# An antibody Fv against a cold-shock domain protein

The starting design is an antibody Fv set against the strands and neighbouring loops of its target, a cold-shock domain (CSD)-containing protein from Bacteroidota.

Target: MWLKKVVNYFTGEDESFEKKGKVKFFNRKRGYGFIEPENMDRDVFVHVTSLEDKISKGDEVAFEVEASDKGLEARKVRLI

Starting design: VH: QVQLVQSGAEVKKPGASVKVSCKGSGYTFTYHNIHWVRQAPGQRLEWIGEIHVYFRTPKYNQKFKGRVTLTVDISASTAYMELSSLRSEDTAVYYCARQSNTDDIPLDIWGQGTLVTVSS VL: DVVMTQSPLSLPVTPGEPASISCRSSQSLVDSDGFTGLNWYLQKPGQSPQLLIYGVSNRASGVPDRFSGSGSGTDFTLKISRVEAEDVGVYYCMQSLQLPFTFGQGTKVEIK

This is the structural model for those sequences.
Amino acid sequence: MWLKKVVNYFTGEDESFEKKGKVKFFNRKRGYGFIEPENMDRDVFVHVTSLEDKISKGDEVAFEVEASDKGLEARKVRLI
Amino acid sequence: QVQLVQSGAEVKKPGASVKVSCKGSGYTFTYHNIHWVRQAPGQRLEWIGEIHVYFRTPKYNQKFKGRVTLTVDISASTAYMELSSLRSEDTAVYYCARQSNTDDIPLDIWGQGTLVTVSS
Amino acid sequence: DVVMTQSPLSLPVTPGEPASISCRSSQSLVDSDGFTGLNWYLQKPGQSPQLLIYGVSNRASGVPDRFSGSGSGTDFTLKISRVEAEDVGVYYCMQSLQLPFTFGQGTKVEIK
Repeated sequence: MWLKKVVNYFTGEDESFEKKGKVKFFNRKRGYGFIEPENMDRDVFVHVTSLEDKISKGDEVAFEVEASDKGLEARKVRLI
Repeated sequence: QVQLVQSGAEVKKPGASVKVSCKGSGYTFTYHNIHWVRQAPGQRLEWIGEIHVYFRTPKYNQKFKGRVTLTVDISASTAYMELSSLRSEDTAVYYCARQSNTDDIPLDIWGQGTLVTVSS
Repeated sequence: DVVMTQSPLSLPVTPGEPASISCRSSQSLVDSDGFTGLNWYLQKPGQSPQLLIYGVSNRASGVPDRFSGSGSGTDFTLKISRVEAEDVGVYYCMQSLQLPFTFGQGTKVEIK
């Protein structure tokens, strides 16, 4: 039981937490938008190249979050 | 209420620099672009440049490249335009204006304008 | 740069009568997706420009329906069906197809 947790800690590999949120807007012409995530207080930027599904305002989505010095970016965005 | 509020009028000598601020309110500042446009007496409106607020990346009119710098302070919801090596022909009213990326509308909200006067 | 040409440059009008302003571009304003980047602004005396019409014919929020836009390709028109005293000022067309954005010379509308 506790050995599995210790092994994961020392391998240095944490699984990315999948986040859920609601698409705030997506501008298809400009190829980007923002997601309002659940349980986070910052909107997350999404680029069209990070989409696995087509999305529109109001859609519920699952995604991974990457942090950068410019802000939060969504990856692997898909409809749920 | 969506608005852009600019800093006050400036009087400058040739060769100086000026920095104009543009504070956005009533909307999510990082969703939209900020453009800068000037109007010299008796002349057309002239586009100076834009800044993508989220990425902080500017694009400039070639006429002004090398003399203009566009920046943002996201935490203050404020965009800045700095124009250096001022000449008398730079006397104009300088406007900031928003490009709505949510509605895909160019220059939908304008600041009140900032008069910059360059005289010896 | 795309050159924008307005006519007339001065337009004295009688209140209650129609007004029409022409704008021509040096090249087509239609992008690869079929959108047309032609917009109209009004600068009232002592004020900053305000958006009237975007994408040829779409009225901005709060703009009265006496304002309408039309045209295609390189030729565009702004119409005011019944001019009111509050409509005085300088009208500009602007292309947003490509950078730099460029404006027409302006059309000064005034009450005669």

Binder residues are labelled heavy or light, and numbering runs sequentially along each chain. Heavy Tyr31 in CDR-H1, heavy His52, Tyr54 and Phe55 in CDR-H2, and heavy Asn101 and Thr102 in CDR-H3 cover an aromatic patch formed by target Phe25, Tyr32, Phe34 and Phe45. Light Asp31 in CDR-L1 makes a salt bridge with target Lys29 in an adjoining loop. Every structure and outcome here is computed, with nothing measured in a laboratory.

## Alanine in place of heavy Tyr31, aspartate in place of heavy Arg56

Heavy Tyr31 rests against target Phe25 and Phe34 and hydrogen-bonds to Asp43, while heavy Arg56 only grazes target Asp69 and Lys70. With alanine and aspartate in their places, the mutant is a poorer predicted binder than its parent, the starting design. It has no reliable placement. Loss of the ring is a plausible cause, though the two mutations cannot be separated.

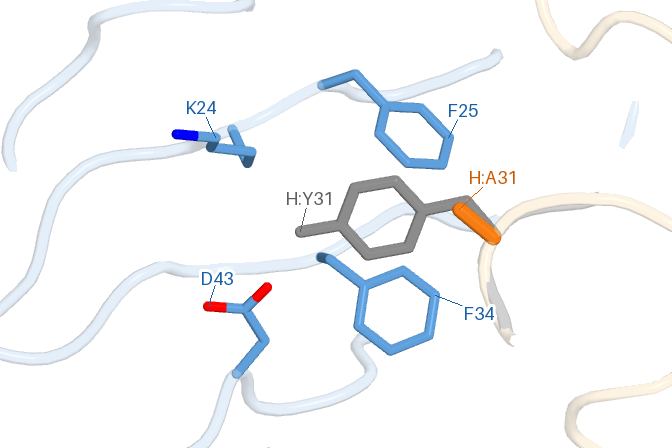
Alanine (orange) in place of heavy Tyr31 (gray), laid onto the parent's pose, with target Lys24, Phe25, Phe34 and Asp43 (blue). Throughout, dashed lines are the polar contacts of just the one model drawn; the description keeps to bonds found in a majority of the models.

## Glutamine in place of heavy Asn101

Glutamine lengthens heavy Asn101, which touches and hydrogen-bonds to target Tyr32 while its backbone bonds to target Asn27. The mutant comes out behind in the prediction. Its contacts are uncertain, but the extra methylene may overfill a site suited to a short side chain.

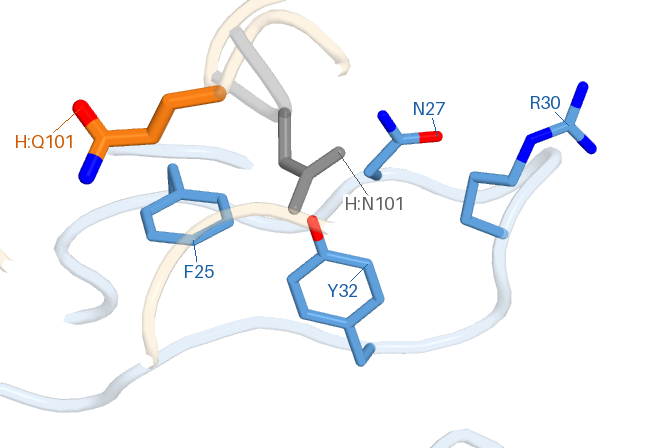
Glutamine in place of heavy Asn101, with target Phe25, Asn27, Arg30 and Tyr32.

## Aspartate in place of heavy Phe55, leucine in place of heavy Asp104

Heavy Phe55, which lies against target Phe45, becomes aspartate. Heavy Asp104, at the fringe of target Asn27, Lys29 and Arg30, becomes leucine. The result is a poorer predicted binder with no dependable structure. Losing either a nonpolar contact or a negative charge beside a basic loop could be responsible.

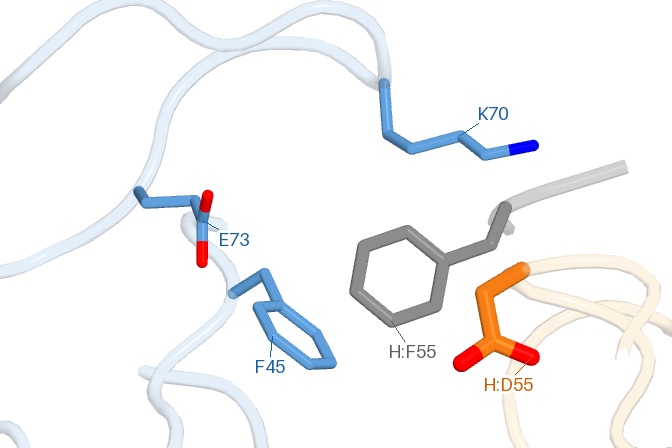
Aspartate in place of heavy Phe55, with target Phe45, Lys70 and Glu73.

## Tyrosine in place of heavy Asp104

Here heavy Asp104 changes alone, putting tyrosine where the acid skirts target Asn27, Lys29 and Arg30. The prediction ranks this mutant behind the parent and leaves its position unsettled. The aspartate may matter despite its slight contact, since charges attract across a gap.

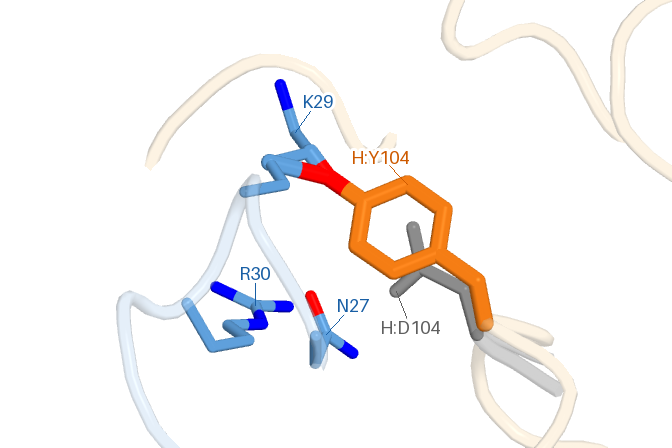
Tyrosine in place of heavy Asp104, with target Asn27, Lys29 and Arg30.

## Isoleucine in place of heavy Asp104

Isoleucine puts a branched hydrocarbon where heavy Asp104 brushes the same target loop. It too gives a poorer predicted binder that cannot be placed reliably. An aromatic and an aliphatic replacement fare alike, which points toward the missing aspartate as the cause.

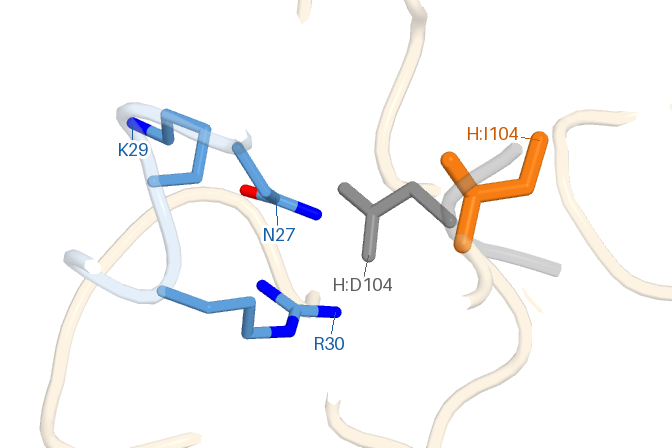
Isoleucine in place of heavy Asp104, with target Asn27, Lys29 and Arg30.

## Asparagine in place of heavy Phe55, tryptophan in place of heavy Asp104

Asparagine removes the heavy Phe55 ring from target Phe45, and tryptophan replaces heavy Asp104 beside the basic loop. Together they come out behind in the prediction, with no trustworthy geometry. The single mutants at heavy 104 suggest that losing the acid could suffice, so the asparagine's effect is unknown.

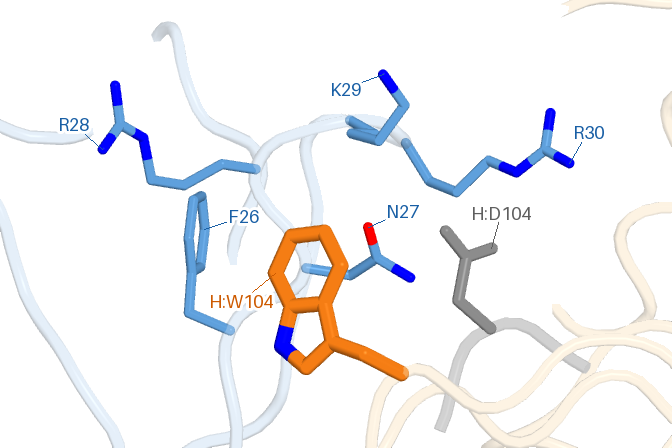
Tryptophan in place of heavy Asp104, with target Phe26, Asn27, Arg28, Lys29 and Arg30.

## Glutamate in place of light Phe35

Light Phe35 in CDR-L1, which just reaches target Lys29, becomes glutamate. Predicted binding is about the same, and the parent is retained. The glutamate and heavy Asp104 both form salt bridges with target Lys29, and heavy Tyr54 meets target Lys70. Heavy Arg56 also comes close to that second lysine, and their repulsion may offset the gains.

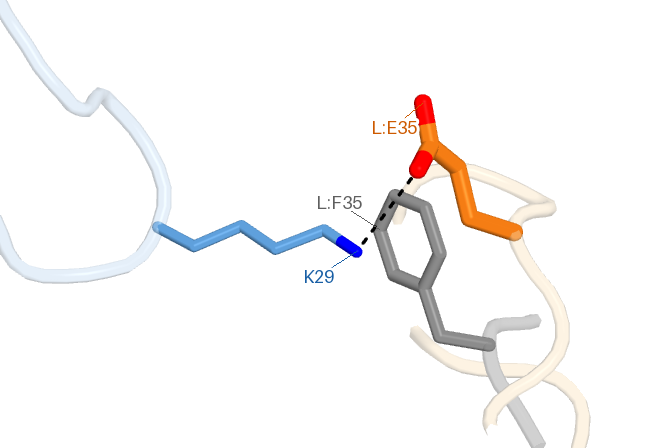
Glutamate in place of light Phe35, with target Lys29.

## Lysine in place of heavy Phe55

A flexible, charged lysine replaces the heavy Phe55 ring on target Phe45. The mutant comes out level in the prediction and is not kept. Lysine preserves that contact and pairs with target Glu73, while heavy Glu50 pairs with target Arg30. Exposed salt bridges often do little more than repay the cost of shedding water, which may apply here.

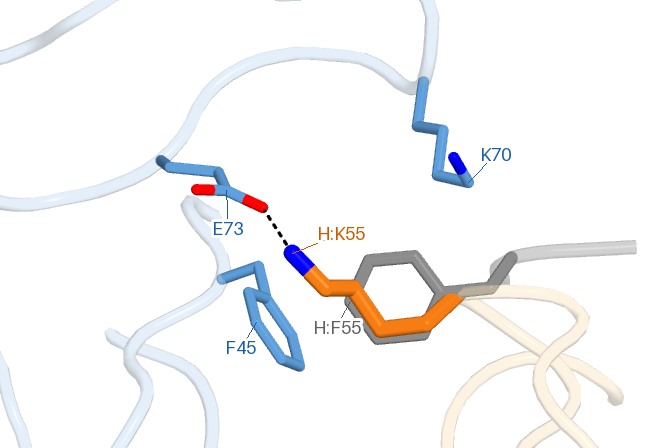
Lysine in place of heavy Phe55, with target Phe45, Lys70 and Glu73.

## Valine in place of heavy Tyr31

Valine replaces heavy Tyr31, the partner of target Phe25, Phe34 and Asp43. This mutation alone makes a poorer predicted binder, whose placement is uncertain. Valine is nonpolar, but it is probably too short to span both target rings, and it has no hydroxyl to offer the aspartate.

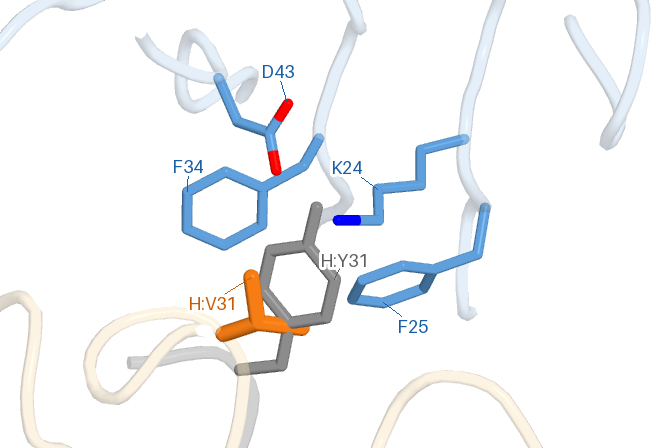
Valine in place of heavy Tyr31, with target Lys24, Phe25, Phe34 and Asp43.

## Isoleucine in place of heavy His52, histidine in place of heavy Tyr54

Isoleucine replaces heavy His52, which leans on target Tyr32. Histidine replaces heavy Tyr54, which covers target Phe34 and Phe45 and hydrogen-bonds to the backbone of target Leu72. The prediction is essentially unchanged, so the parent stays.

The new histidine keeps both aromatic contacts but lacks the hydrogen bond, the isoleucine scarcely reaches target Tyr32, and light Asp31 loses its salt bridge. The contacts do not explain why these losses cost so little, although retaining a ring at heavy 54 may help.

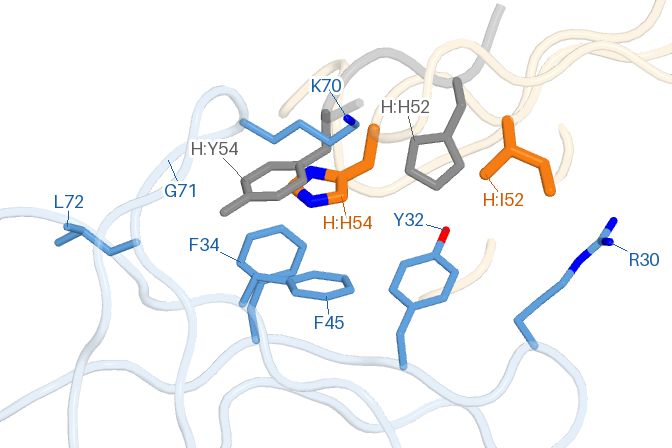
Histidine in place of heavy Tyr54 and isoleucine in place of heavy His52, with target residues including Tyr32, Phe34, Phe45 and Leu72.

## Tryptophan in place of heavy Tyr31, glutamate in place of heavy Asp104

Both mutations enlarge a side chain within its class: tryptophan for heavy Tyr31 on target Phe25, Phe34 and Asp43, and glutamate for heavy Asp104 near the basic loop. The pair falls behind in the prediction and yields no dependable pose. Exact size may matter at one position or both, but neither mutation is isolated.

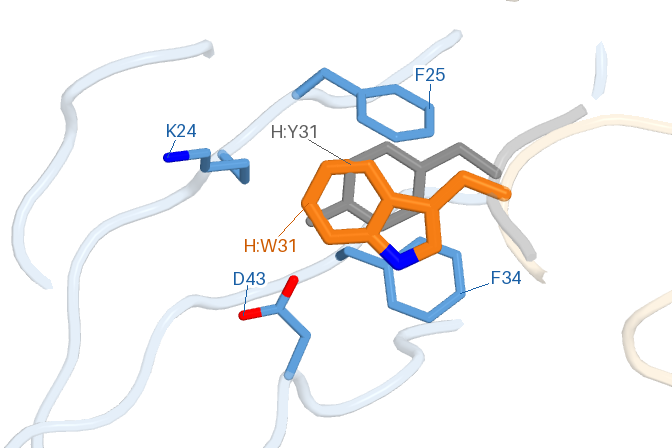
Tryptophan in place of heavy Tyr31, laid onto the parent's pose, with target Lys24, Phe25, Phe34 and Asp43.

## Tyrosine in place of light Phe35

Tyrosine adds a hydroxyl to light Phe35, at the margin of target Lys29. Mutant and parent are comparable predicted binders, and the parent remains. The new ring is just as marginal, although heavy Asn101 gains a contact with target Phe25. Taken with the glutamate mutant, this suggests a tolerant rim position.

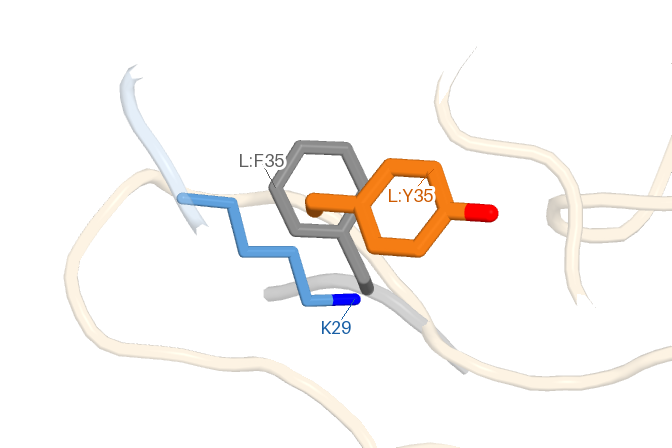
Tyrosine in place of light Phe35, with target Lys29.

## Aspartate in place of heavy Phe55, glutamate in place of light Asp31

Aspartate again replaces heavy Phe55 on target Phe45, now with glutamate for light Asp31, the partner of target Lys29. This mutant draws level in the prediction and is set aside.

The glutamate keeps the salt bridge, and the aspartate lies against target Lys70. Elsewhere, heavy His52 reaches target Phe45, heavy Glu50 pairs with target Arg30, and the heavy Tyr31 backbone bonds to target Tyr32. These gains may compensate for the ring. The earlier mutant with this aspartate therefore probably suffers more from losing heavy Asp104.

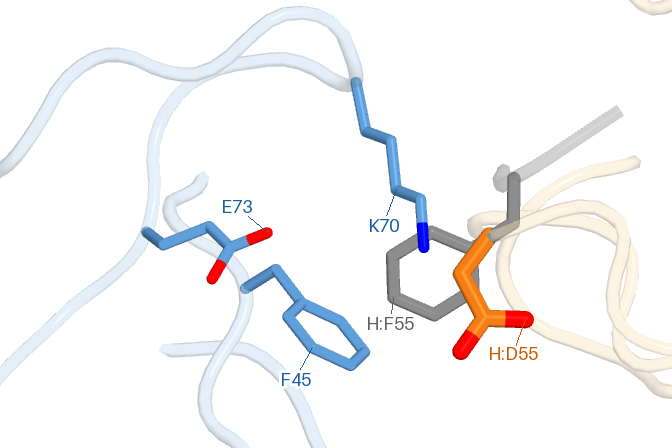
Aspartate in place of heavy Phe55, with target Phe45, Lys70 and Glu73.

## Proline in place of heavy Thr102

Proline replaces heavy Thr102, which sits against target Phe25. Predicted binding hardly changes, and the starting design remains the parent. Proline keeps the contact, and heavy Asp104 gains a hydrogen bond to target Asn27. The threonine hydroxyl appears dispensable.

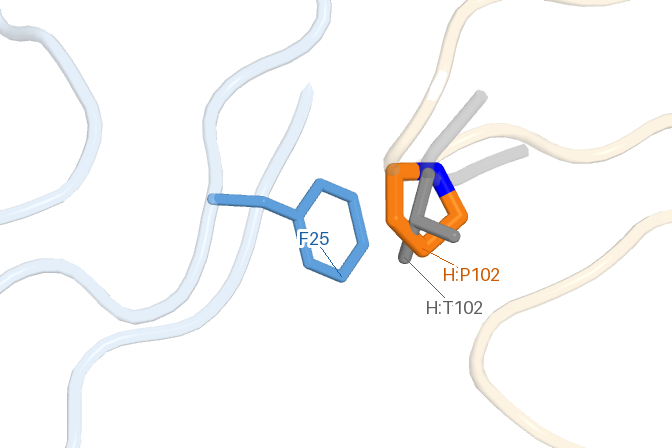
Proline in place of heavy Thr102, with target Phe25.

## Leucine in place of heavy Phe55

Leucine exchanges the flat heavy Phe55 ring on target Phe45 for a smaller, branched hydrocarbon. The mutant is a better predicted binder and becomes the parent. Leucine touches both target Phe45 and Lys70. Heavy Tyr54 also reaches that lysine, heavy Glu50 pairs with target Arg30, and heavy Asn101 meets target Phe25.

Each of those neighbouring gains also appears in a neutral mutant, so none explains the result alone. Leucine may let the surfaces settle together while, unlike lysine or aspartate, keeping the site nonpolar.

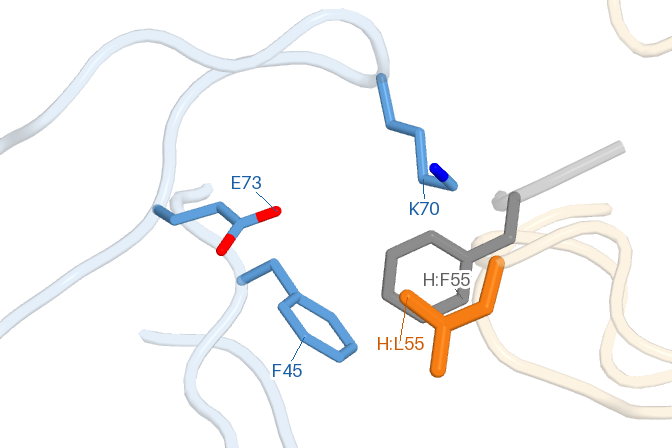
Leucine in place of heavy Phe55, with target Phe45, Lys70 and Glu73.

## Phenylalanine in place of heavy Asn33

In the new parent, heavy Asn33 of CDR-H1 hydrogen-bonds to target Tyr32. With phenylalanine there, the mutant comes out far ahead in the prediction and is carried forward. The ring lies against target Arg30 and Tyr32, while heavy Asn101 leaves target Phe25. An aromatic face suits both arginine and tyrosine, and this broader contact probably outweighs the lost hydrogen bond.

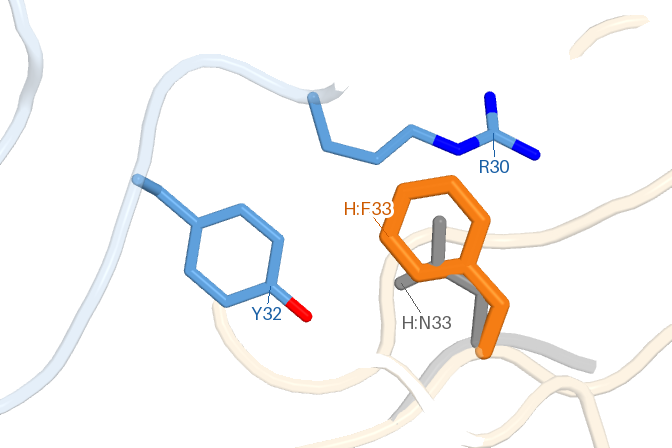
Phenylalanine in place of heavy Asn33, with target Arg30 and Tyr32.

## Glutamate in place of heavy Gln99, aspartate in place of heavy Asn101

Two CDR-H3 amides become acids: heavy Gln99, hydrogen-bonded to target Arg30, and heavy Asn101, bonded to target Asn27 and Tyr32. The result is a better predicted binder, and both mutations are kept.

Heavy Glu99 forms a salt bridge with target Arg30. Heavy Asp101 keeps its backbone bond but trades target Tyr32 for Phe25, which heavy Thr102 releases. Heavy Asp103 now engages target Asn27 and Arg28. Added negative charge likely suits the basic loop, though neither mutation can be credited alone.

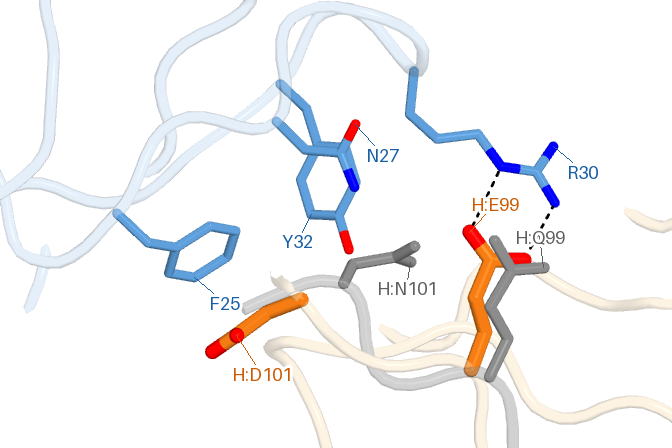
Aspartate in place of heavy Asn101 and glutamate in place of heavy Gln99, with target Phe25, Asn27, Arg30 and Tyr32.

## Aspartate in place of heavy Tyr54

Aspartate replaces heavy Tyr54, which contacts target Phe34, Phe45 and Lys70 and bonds to the target Leu72 backbone. The mutant is a far poorer predicted binder and is dropped. Only the contact with target Phe34 survives. Unlike histidine, aspartate removes the ring and sets a charge against a nonpolar surface, which probably explains the cost.

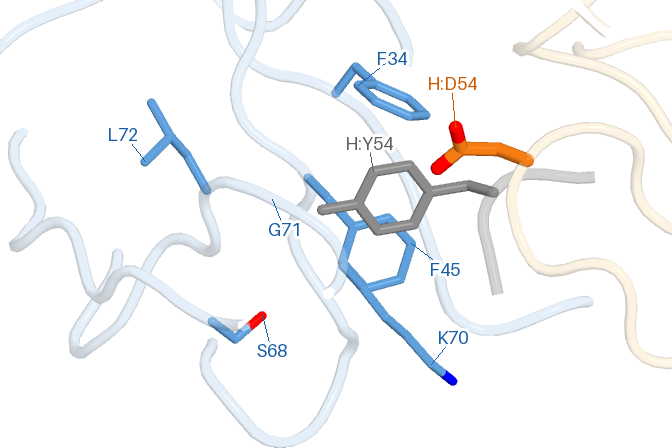
Aspartate in place of heavy Tyr54, with target residues including Phe34, Phe45, Lys70 and Leu72.

## What this target wants from a binder

The best design carries heavy Phe33, Leu55, Glu99 and Asp101. It is a far better predicted binder than the start, with a confidently modelled interface.

Final design: VH: QVQLVQSGAEVKKPGASVKVSCKGSGYTFTYHFIHWVRQAPGQRLEWIGEIHVYLRTPKYNQKFKGRVTLTVDISASTAYMELSSLRSEDTAVYYCARESDTDDIPLDIWGQGTLVTVSS VL: DVVMTQSPLSLPVTPGEPASISCRSSQSLVDSDGFTGLNWYLQKPGQSPQLLIYGVSNRASGVPDRFSGSGSGTDFTLKISRVEAEDVGVYYCMQSLQLPFTFGQGTKVEIK

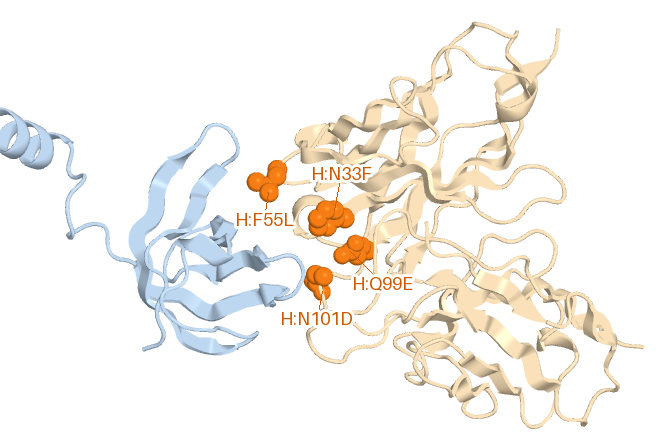
The final complex, with the target pale blue, the binder pale orange and side chains that differ from the start as orange spheres.

On the target's aromatic strands, the predictions favor rings and nonpolar side chains: heavy Tyr31 over target Phe25 and Phe34, heavy Phe33 against target Tyr32 and nearby Arg30, a ring at heavy 54 across target Phe34 and Phe45, and leucine beside it at heavy 55.

Around the basic loop, they favor acids. Heavy Glu50 and Glu99 pair with target Arg30, heavy Asp104 and light Asp31 with target Lys29, and heavy Asp103 and light Asp33 with target Arg28.

Light 35 and heavy 102 tolerate the replacements tried. The predictions disfavor a small aliphatic residue at heavy 31, aspartate at heavy 54, a longer amide at heavy 101, and a bulky uncharged residue in place of heavy Asp104.